# Mutations in an antibody Fv directed at a PilZ domain-containing protein

The target is a PilZ domain-containing protein from unclassified Acidobacteriota.

Target sequence: MPEPNRRSSERRRVPRIKVDFPVTVNWGRKQYKWRAEEFSEYGILLVAPQKELVGQEISIQLTLEPPDTPLALQGMVVYSIAAGLGVRFKNVSPQQQAILTHYVQERGIGIAKPSSTKGKQPSA

Starting Fv, numbered sequentially along each chain: VH: QVQLQQPGAELVKPGASVKLSCKASGYDFTRLDINWVKQRPGQGLEWIGNIFLPVIKIHYNEKFKNKATLTVDTSSSTAYMQLSSLTSDDSAVYYCANIHALRDYWGQGTLVTVSA VL: DIVMTQAAPSVPVTPGESVSISCRSSKSFVNRDGSILLYWFLQRPGQSPQLLIYRVSNRYSGVPDRFSGSGSGTAFTLRISRVEAEDVGVYYCLQKGSRAYTFGAGTKLELK

Backbone model:
Amino acid sequence: MPEPNRRSSERRRVPRIKVDFPVTVNWGRKQYKWRAEEFSEYGILLVAPQKELVGQEISIQLTLEPPDTPLALQGMVVYSIAAGLGVRFKNVSPQQQAILTHYVQERGIGIAKPSSTKGKQPSA
Amino acid sequence: QVQLQQPGAELVKPGASVKLSCKASGYDFTRLDINWVKQRPGQGLEWIGNIFLPVIKIHYNEKFKNKATLTVDTSSSTAYMQLSSLTSDDSAVYYCANIHALRDYWGQGTLVTVSA
Amino acid sequence: DIVMTQAAPSVPVTPGESVSISCRSSKSFVNRDGSILLYWFLQRPGQSPQLLIYRVSNRYSGVPDRFSGSGSGTAFTLRISRVEAEDVGVYYCLQKGSRAYTFGAGTKLELK
């Protein structure tokens, strides 16, 4: 099978990993303490009931480990499912991208999210 | 091709210092950690410390915090470890390494010999 | 902080035999995301260490499937089925912690 070309990037699944760590979310003057259930270089699934946030920009604060690496990210809430809110990161700096990639690669390498299996999980 | 290049040997006198180098090539130096690992002849591996390059954060094994100083020069893709106040207990091979699930790269090691 | 103990300093084996190598930690090192960053390395005579297993049970790229890892809590095992001559060397476990990494003292695999 030829390798997918760059014009067909949706044929490549973004690696998503299962996680369980705390996240602080700020939206306007409101602050929420939620947990992440899935994490990728490009997004996060938050265990959260706040469906009114779909379409809204939020700030996300979390700490990845190891090493302990605080991150403050911006994101758009792009969908809601029974399990929570899917968020796509925005305006990720090169330094933040390196941190995300290092963390996700440590945990997600060789773990392809098969789009053809029954257990697929949406990405942010 | 990824390489972590280390000098083969250093002969030093007791009480002196030595600065060991680890030159990286073939990958983006700023995306991985650089770990330093000690191995005395016939002995096991000891982790000395690392620099996590994405934020240039340094961690030391408590045993080595007063012996080793880790630095980097990102413009030359080179990590350094200085060992101070050398004694015969410091005679060992010192490896630099990326220790990561995708990127397991090790230098060949530098043999440091401390002798009068 | 965390001590990694490999109780057996050496294990003699006959080629084709299966062997298990144990590693215990002095305390749990489960990260907040639920991950356990426990690694296994092989150092063959005269060589630098090489990664075999990451995150308890995942084989590093190019590692034969006769190497497998398992464990939870504070107890971890590397299993080598059908040992071959090139498997001779010293096996180290490593934990990657938030503040420090710790190797076990090593277990030497020797042919009988």
């Amino acid at each position: 099978m030829p390798e997918p070309n760059r014009r067909s990037s949706e044929r490549r699944r973004v690696p998503r990993i299962k996680v369980d760590f705390p996240v602080t979310v700020n939206w306007g003057r409101k602050q929420y303490k939620w947990r992440a259930e899935e994490f990728s270089e490009y997004g996060i699934l938050l265990v959260a009931p706040q469906k009114e946030l779909v379409g809204q920009e939020i700030s996300i604060q979390l700490t990845l480990e190891p090493p302990d690496t605080p991150l403050a990210l911006q994101g758009m809430v792009v969908y809601s499912i029974a399990a929570g809110l899917g968020v796509r990161f925005k305006n990720v700096s090169p330094q933040q991208q390196a941190i995300l990639t290092h963390y996700v690669q440590e945990r997600g390498i060789g773990i392809a999210k098969p789009s053809s299996t029954k257990g697929k999980q949406p990405s942010a | 091709q990824v390489q972590l290049q280390q000098p083969g040997a250093e002969l030093v006198k007791p009480g002196a210092s030595v600065k060991l180098s680890c030159k990286a090539s073939g990958y983006d130096f700023t995306r991985l950690d650089i770990n330093w690992v000690k191995q005395r002849p016939g002995q096991g591996l000891e982790w000395i410390g690392n620099i996590f390059l994405p934020v240039i954060k340094i961690h030391y094994n408590e045993k080595f915090k007063n012996k080793a100083t880790l630095t980097v020069d990102t413009s030359s893709s080179t990590a350094y470890m200085q060992l101070s106040s050398l004694t015969s207990d410091d005679s060992a091979v010192y490896y630099c390494a990326n220790i990561h699930a995708l990127r397991d790269y090790w230098g060949q090691g530098t043999l440091v010999t401390v002798s009068a | 902080d965390i001590v990694m103990t490999q109780a057996a300093p050496s294990v003699p084996v006959t080629p084709g035999e299966s062997v298990s190598i144990s590693c215990r930690s002095s305390k749990s090192f489960v990260n907040r995301d639920g991950s356990i960053l426990l690694y296994w390395f092989l150092q063959r005579p005269g060589q630098s260490p090489q990664l075999l297993i990451y995150r308890v049970s995942n084989r590093y790229s190019g590692v034969p499937d006769r190497f497998s890892g398992s464990g939870s809590g504070t107890a971890f095992t590397l299993r080598i089925s059908r040992v071959e001559a090139e498997d001779v060397g010293v096996y180290y476990c490593l934990q990657k912690g938030s503040r420090a990494y710790t190797f076990g003292a090593g277990t030497k695999l020797e042919l009988k």

All structures and binding outcomes here are predicted in silico rather than measured.

## 1. Heavy-chain L102P + light-chain Y39G

With heavy-chain L102P + light-chain Y39G in place, predicted binding stays level, and the starting Fv remains the parent sequence. In CDR-H3, proline rests against target Gln105 as leucine did. In CDR-L1, glycine gives up the tyrosine's hydrogen bond to target Glu106, and heavy-chain His100 and Ala101 also lose contacts with that glutamate. Heavy-chain Val55 newly meets target Gln95. Neither original side chain appears essential.

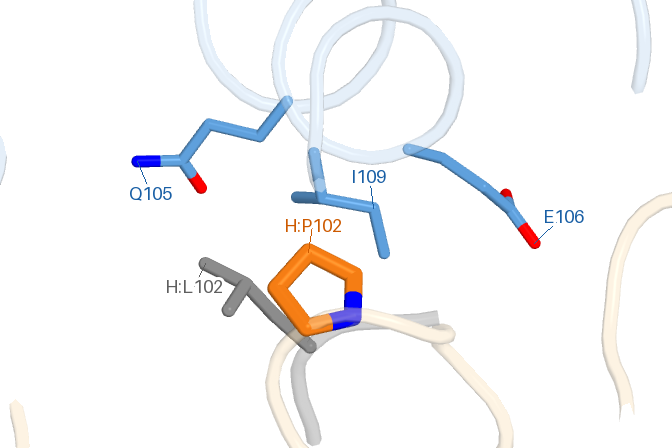
Heavy-chain L102P near target Gln105 and Glu106, with the old side chain gray, the new one orange and target residues blue. Here and below, any dashes link polar atoms that lie close in one sampled model; the text counts only contacts that most of the models share.

## 2. Light-chain D33Y

Light-chain D33Y is tried; binding to the target drops, per model, and the mutation is discarded. The CDR-L1 aspartate lies against target Val19 and Phe21, hydrogen-bonds to Tyr103 and forms a salt bridge with Arg107. The variant cannot be placed reliably, so its contacts are unknown. A bulky, neutral ring plausibly suits this site less than a compact acid does.

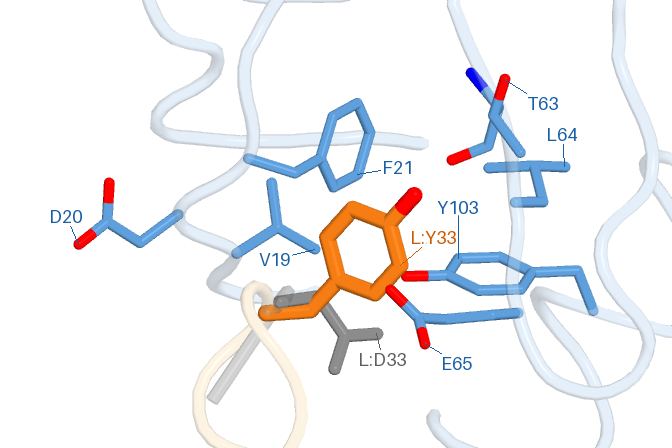
Light-chain D33Y, laid onto the earlier design's pose, near target Val19, Phe21 and Tyr103.

## 3. Heavy-chain L102K

The binder bearing heavy-chain L102K is predicted to stick to the target better than the parent sequence, which it replaces. Lysine keeps leucine's contact with target Gln105, while heavy-chain His100 loses its hydrogen bond to the backbone of target Glu106. These contacts do not explain the gain, although a flexible, charged side chain may suit this polar surface.

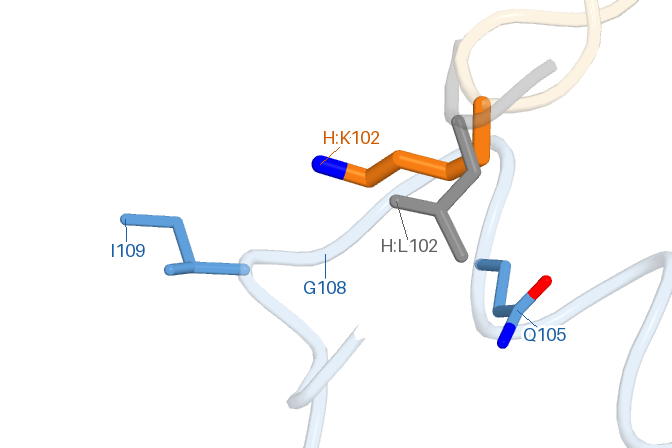
Heavy-chain L102K near target Gln105, Gly108 and Ile109.

## 4. Heavy-chain L53I + light-chain S35T

Computationally, the binder carrying heavy-chain L53I + light-chain S35T binds less favorably than the parent sequence and is set aside. Neither residue at CDR-H2 position 53 makes lasting contact with the target. In CDR-L1, serine's hydrogen bond to target Arg107 becomes simple packing by threonine. Heavy-chain Phe52 also leaves target Pro67, and light-chain Asn31 and Arg32 stop packing against target Glu65 and Thr63, respectively. This loosening may underlie the decline, but it cannot be assigned to either mutation.

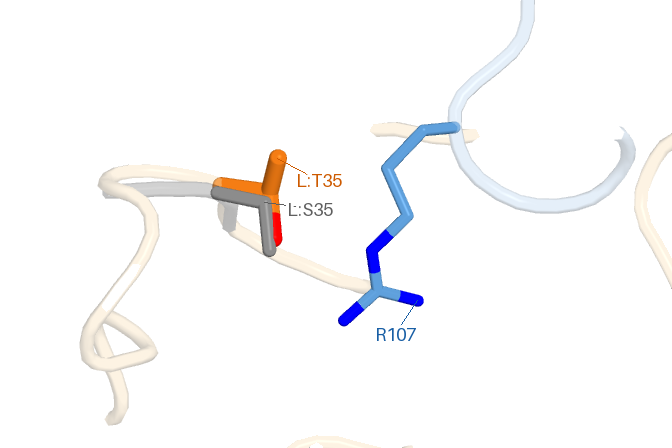
Light-chain S35T beside target Arg107.

## 5. Heavy-chain D33N + light-chain R55D

With heavy-chain D33N + light-chain R55D in place, predicted binding falls, so the parent sequence stands. In CDR-H1, asparagine only grazes target His102, as aspartate did. In CDR-L2, arginine had hydrogen-bonded to the backbone of target Glu106 and Arg107 and rested against the latter. Aspartate loses these contacts and brings a negative charge close to Glu106. Repulsion is a likely cause, though the mutation is not tested alone.

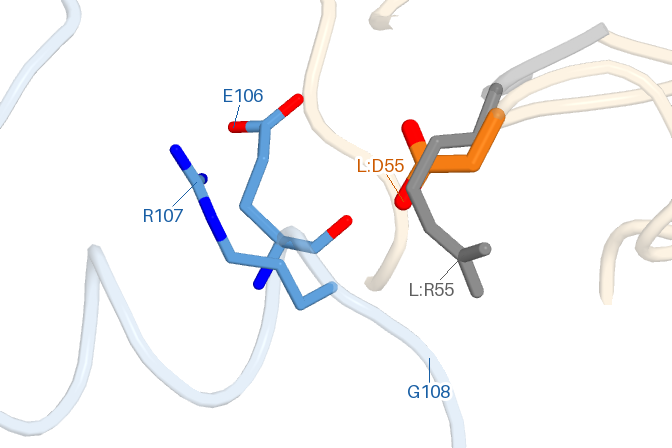
Light-chain R55D near target Glu106, Arg107 and Gly108.

## 6. Heavy-chain D33L + light-chain S35T

Heavy-chain D33L + light-chain S35T is tried; binding rises, per model, and both mutations enter the parent sequence. Where aspartate only brushed target His102, leucine packs against both His102 and Pro66, rings that suit a nonpolar neighbor. Threonine gives up serine's hydrogen bond to target Arg107 and scarcely reaches it. Heavy-chain Arg103 gains a hydrogen bond to target Gln105, while heavy-chain Lys57 and light-chain Arg32 lose polar contacts in the target's Glu65–Asp68 loop. The leucine is the more plausible contributor, but this design does not isolate it.

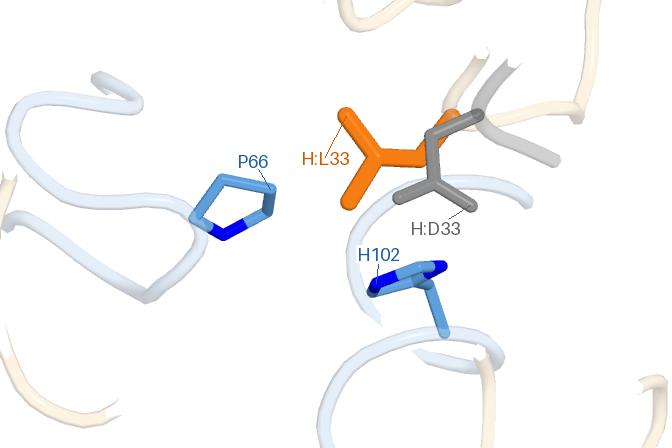
Heavy-chain D33L near target Pro66 and His102.

## 7. Heavy-chain L53I + light-chain Y54K

The binder bearing heavy-chain L53I + light-chain Y54K is expected to bind better than the parent sequence, and both mutations are carried forward. Heavy-chain position 53 again stays clear of the target. The light-chain framework tyrosine made marginal contact with target Glu106, and lysine makes no steady contact. Elsewhere, light-chain Arg99 now packs against target Pro67. The effect may be indirect, through loop positioning or overall charge. L53I and S35T, unfavorable together in design 4, now coexist in the parent sequence, suggesting that context matters.

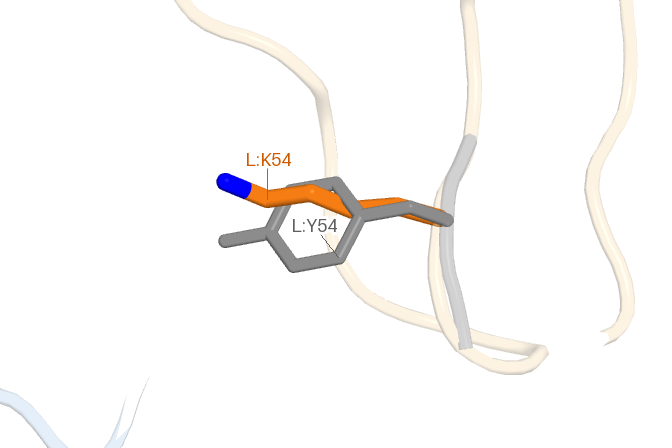
Light-chain Y54K, with the old binder laid onto the new pose and no target residue close enough to be drawn.

## 8. Heavy-chain F52Y + light-chain L37M

Computationally, the binder carrying heavy-chain F52Y + light-chain L37M compares unfavorably with the parent sequence and is not kept. The CDR-H2 phenylalanine sits among target Pro66, Thr69, Ile99 and His102. Tyrosine retains Ile99 and His102 but trades the others for Pro67. In CDR-L1, methionine keeps leucine's contact with target Glu106 and adds Pro66. Heavy-chain Leu33 loses Pro66, and heavy-chain Lys57 and light-chain Arg99 lose packing on the same target loop. The added hydroxyl may fit this largely nonpolar site poorly, or methionine may disturb the loop.

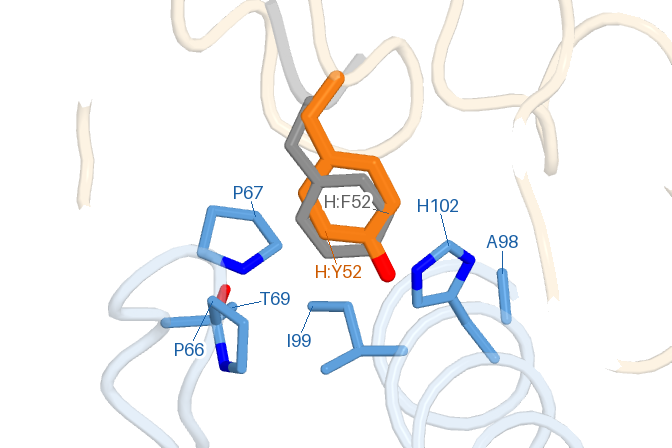
Heavy-chain F52Y among target Pro66, Pro67, Thr69, Ile99 and His102.

## 9. Light-chain R32P + S98Y

With light-chain R32P + S98Y in place, predicted binding falls, and the pair is dropped. In CDR-L1, proline keeps arginine's contact with target Phe21 and adds Glu65, but cannot donate the hydrogen bond to the Thr63 backbone. In CDR-L3, serine skimmed target Pro67, whereas tyrosine finds no stable partner. The binder shifts, and heavy-chain Leu33 and Phe52 both lose target Pro66. Proline's rigidity or tyrosine's bulk could be responsible.

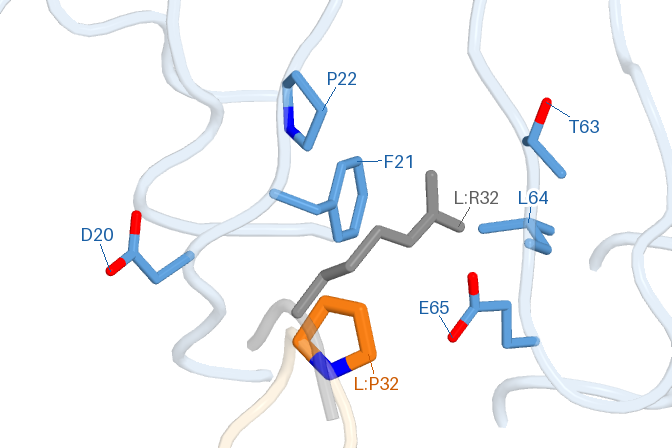
Light-chain R32P near target Phe21, Thr63 and Glu65.

## 10. Heavy-chain G26S

Heavy-chain G26S is tried; binding holds steady, per model, and the parent sequence is unchanged. Neither glycine nor serine at this CDR-H1 position engages the target, which probably explains the tolerance.

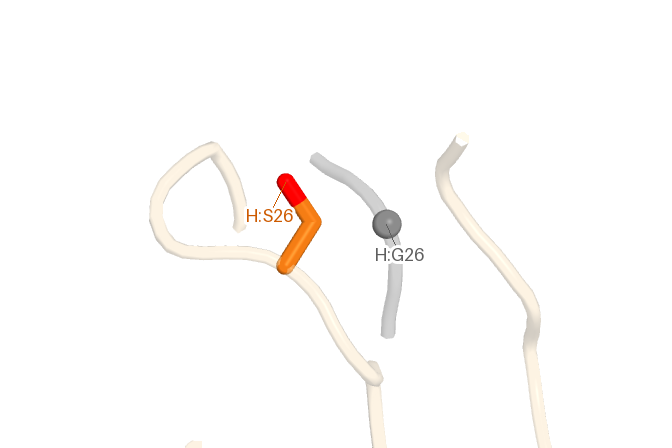
Heavy-chain G26S, with no target residue close enough to be drawn.

## 11. Heavy-chain R31K + light-chain R32N

The binder bearing heavy-chain R31K + light-chain R32N is predicted to stick about as well as the parent sequence, which is retained. In CDR-H1, lysine preserves packing against target Ala98 but lacks arginine's hydrogen bond to Thr101. Asparagine only skirts target Val19, Asp20 and Phe21, giving up arginine's closer packing on Phe21 and its bond to the Thr63 backbone. Light-chain Asp33 and Thr35 gain packing against target Arg107. Both arginines seem replaceable, so the lost Thr63 bond alone is unlikely to explain design 9.

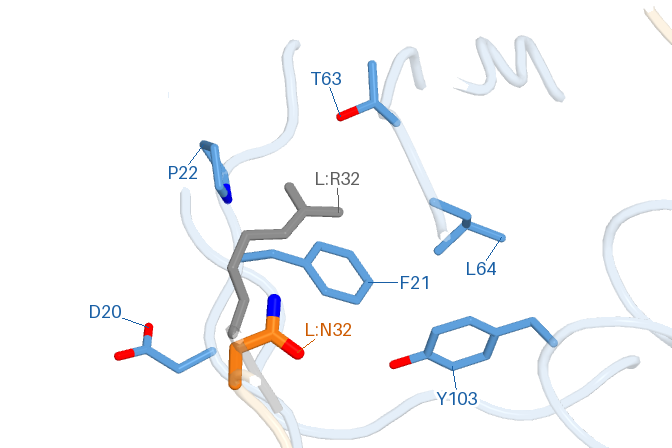
Light-chain R32N near target Asp20, Phe21 and Thr63.

## 12. Heavy-chain L33H + F52H

Computationally, the binder carrying heavy-chain L33H + F52H binds far less favorably than the parent sequence and is rejected. His33 packs against and hydrogen-bonds to target His102 but loses leucine's contact with Pro66. His52 maintains none of phenylalanine's contacts. Heavy-chain Arg31, Pro54 and Lys57 also lose contacts with target Ala98, Gln95 and Asp68, respectively. Polar rings appear to be poor substitutes for this hydrophobic pair, even with a new hydrogen bond.

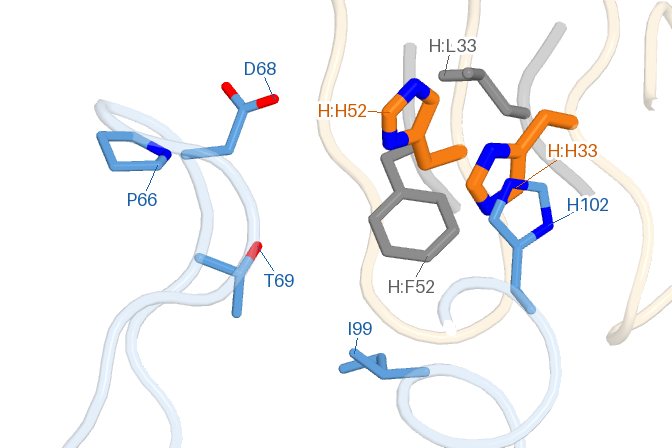
Heavy-chain L33H + F52H near target Pro66, Thr69, Ile99 and His102.

## 13. Light-chain Y39F

With light-chain Y39F in place, predicted binding stays level, and the parent sequence keeps its tyrosine. Removing the hydroxyl eliminates the hydrogen bond to target Glu106, leaving only a glancing contact, while light-chain Asp33 gains packing against target Arg107. As in design 1, the bond seems dispensable, perhaps because light-chain Lys96 also pairs with this glutamate.

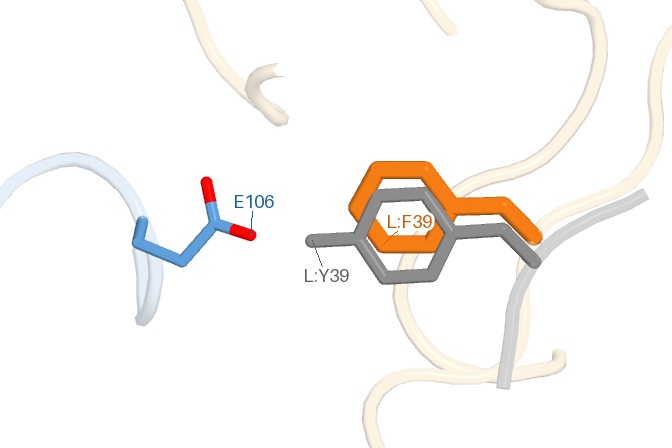
Light-chain Y39F beside target Glu106.

## 14. Light-chain Y39K + S98I

Light-chain Y39K + S98I is tried; binding holds steady, per model, and neither mutation is adopted. Lysine replaces tyrosine's hydrogen bond to target Glu106 with a salt bridge. Isoleucine packs against target Glu65 and Asp68, where serine only brushed Pro67. Heavy-chain Phe52, Val55 and Lys57 gain contact with target Pro67, but CDR-H2 loses contacts with target Thr69, Gln95 and Ile99. The gains and losses may cancel.

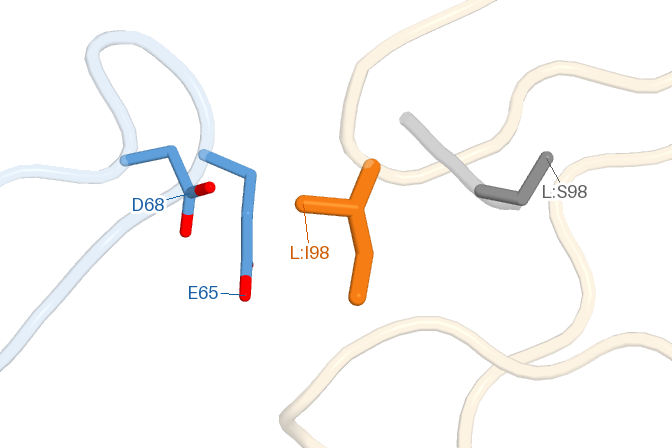
Light-chain S98I near target Glu65 and Asp68.

## 15. Heavy-chain R103Q

The binder bearing heavy-chain R103Q is expected to bind about as well as the parent sequence, which stays in place. The shorter CDR-H3 side chain loses arginine's hydrogen bond to target Gln105 and forms no lasting contact. Light-chain Asp33 and Thr35 gain packing against target Arg107. The lost bond probably contributes little.

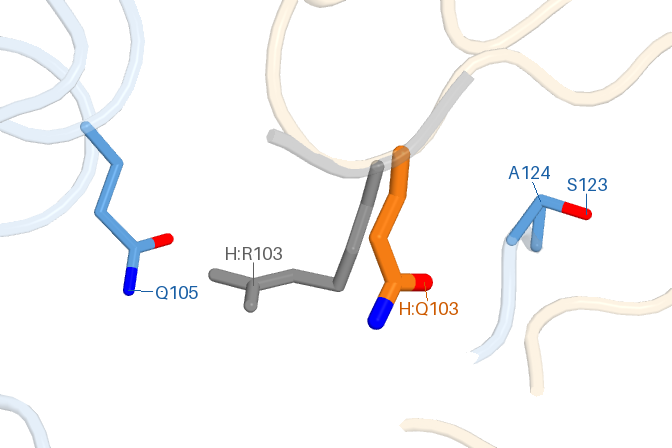
Heavy-chain R103Q with target Gln105, Ser123 and Ala124.

## 16. Heavy-chain F52L + light-chain R55H

Computationally, the binder carrying heavy-chain F52L + light-chain R55H binds far less favorably than the parent sequence and is discarded. Leucine keeps only target Thr69, losing Pro66, Ile99 and His102. Histidine preserves arginine's hydrogen bond to the target Glu106 backbone and its packing against Arg107. The binder repositions: heavy-chain Leu33 moves from target Pro66 to Pro67, and the hydrogen bonds from heavy-chain Pro54 to target Gln95 and from light-chain Asn31 to target Glu65 disappear. Loss of the phenyl ring is the likelier cause, suggesting that shape matters alongside hydrophobicity, although the mutations are not separated.

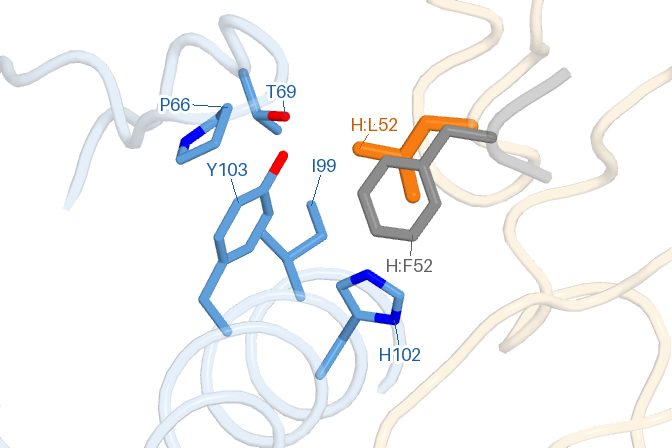
Heavy-chain F52L near target Pro66, Thr69, Ile99 and His102.

## Best design and target preferences

Design 7 is the best overall, combining heavy-chain D33L + L53I + L102K with light-chain S35T + Y54K. Its interface is modelled with confidence, and its predicted binding is far better than that of the starting Fv.

Final sequence: VH: QVQLQQPGAELVKPGASVKLSCKASGYDFTRLLINWVKQRPGQGLEWIGNIFIPVIKIHYNEKFKNKATLTVDTSSSTAYMQLSSLTSDDSAVYYCANIHAKRDYWGQGTLVTVSA VL: DIVMTQAAPSVPVTPGESVSISCRSSKSFVNRDGTILLYWFLQRPGQSPQLLIKRVSNRYSGVPDRFSGSGSGTAFTLRISRVEAEDVGVYYCLQKGSRAYTFGAGTKLELK

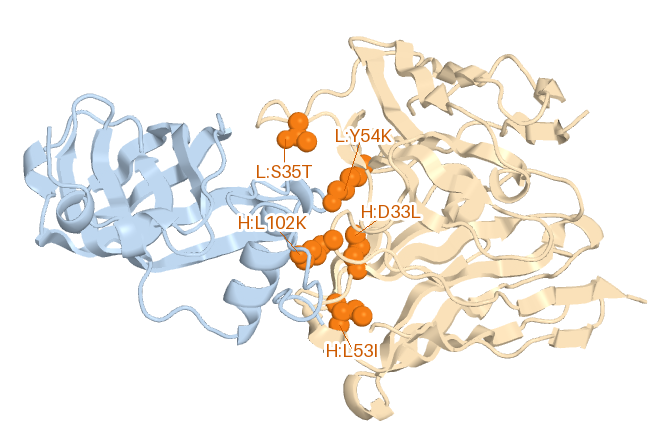
The final complex, with the target pale blue, the binder pale orange and side chains that differ from the start as orange spheres.

The predictions favor nonpolar packing between the target's Pro66 loop and the helix bearing Ile99 and His102, supplied by heavy-chain Leu33 and Phe52. Every design that replaces Phe52 fares worse, although each carries a second mutation.

Beside this patch, the predictions favor complementary charges. Light-chain Asp33 pairs with target Arg107 and hydrogen-bonds to Tyr103, while light-chain Lys96 and Arg55 engage the side chain and backbone of target Glu106. Lysine is preferred to leucine at heavy-chain 102, next to target Gln105. Heavy-chain 26, 31 and 103 and light-chain 39 tolerate the substitutions tried, and individual hydrogen bonds are often expendable.

The predictions argue against a bulky, neutral residue at light-chain 33. With less certainty, they also disfavor an acid at light-chain 55, polar replacements for the heavy-chain Leu33–Phe52 pair, and mutations that pull this pair away from target Pro66.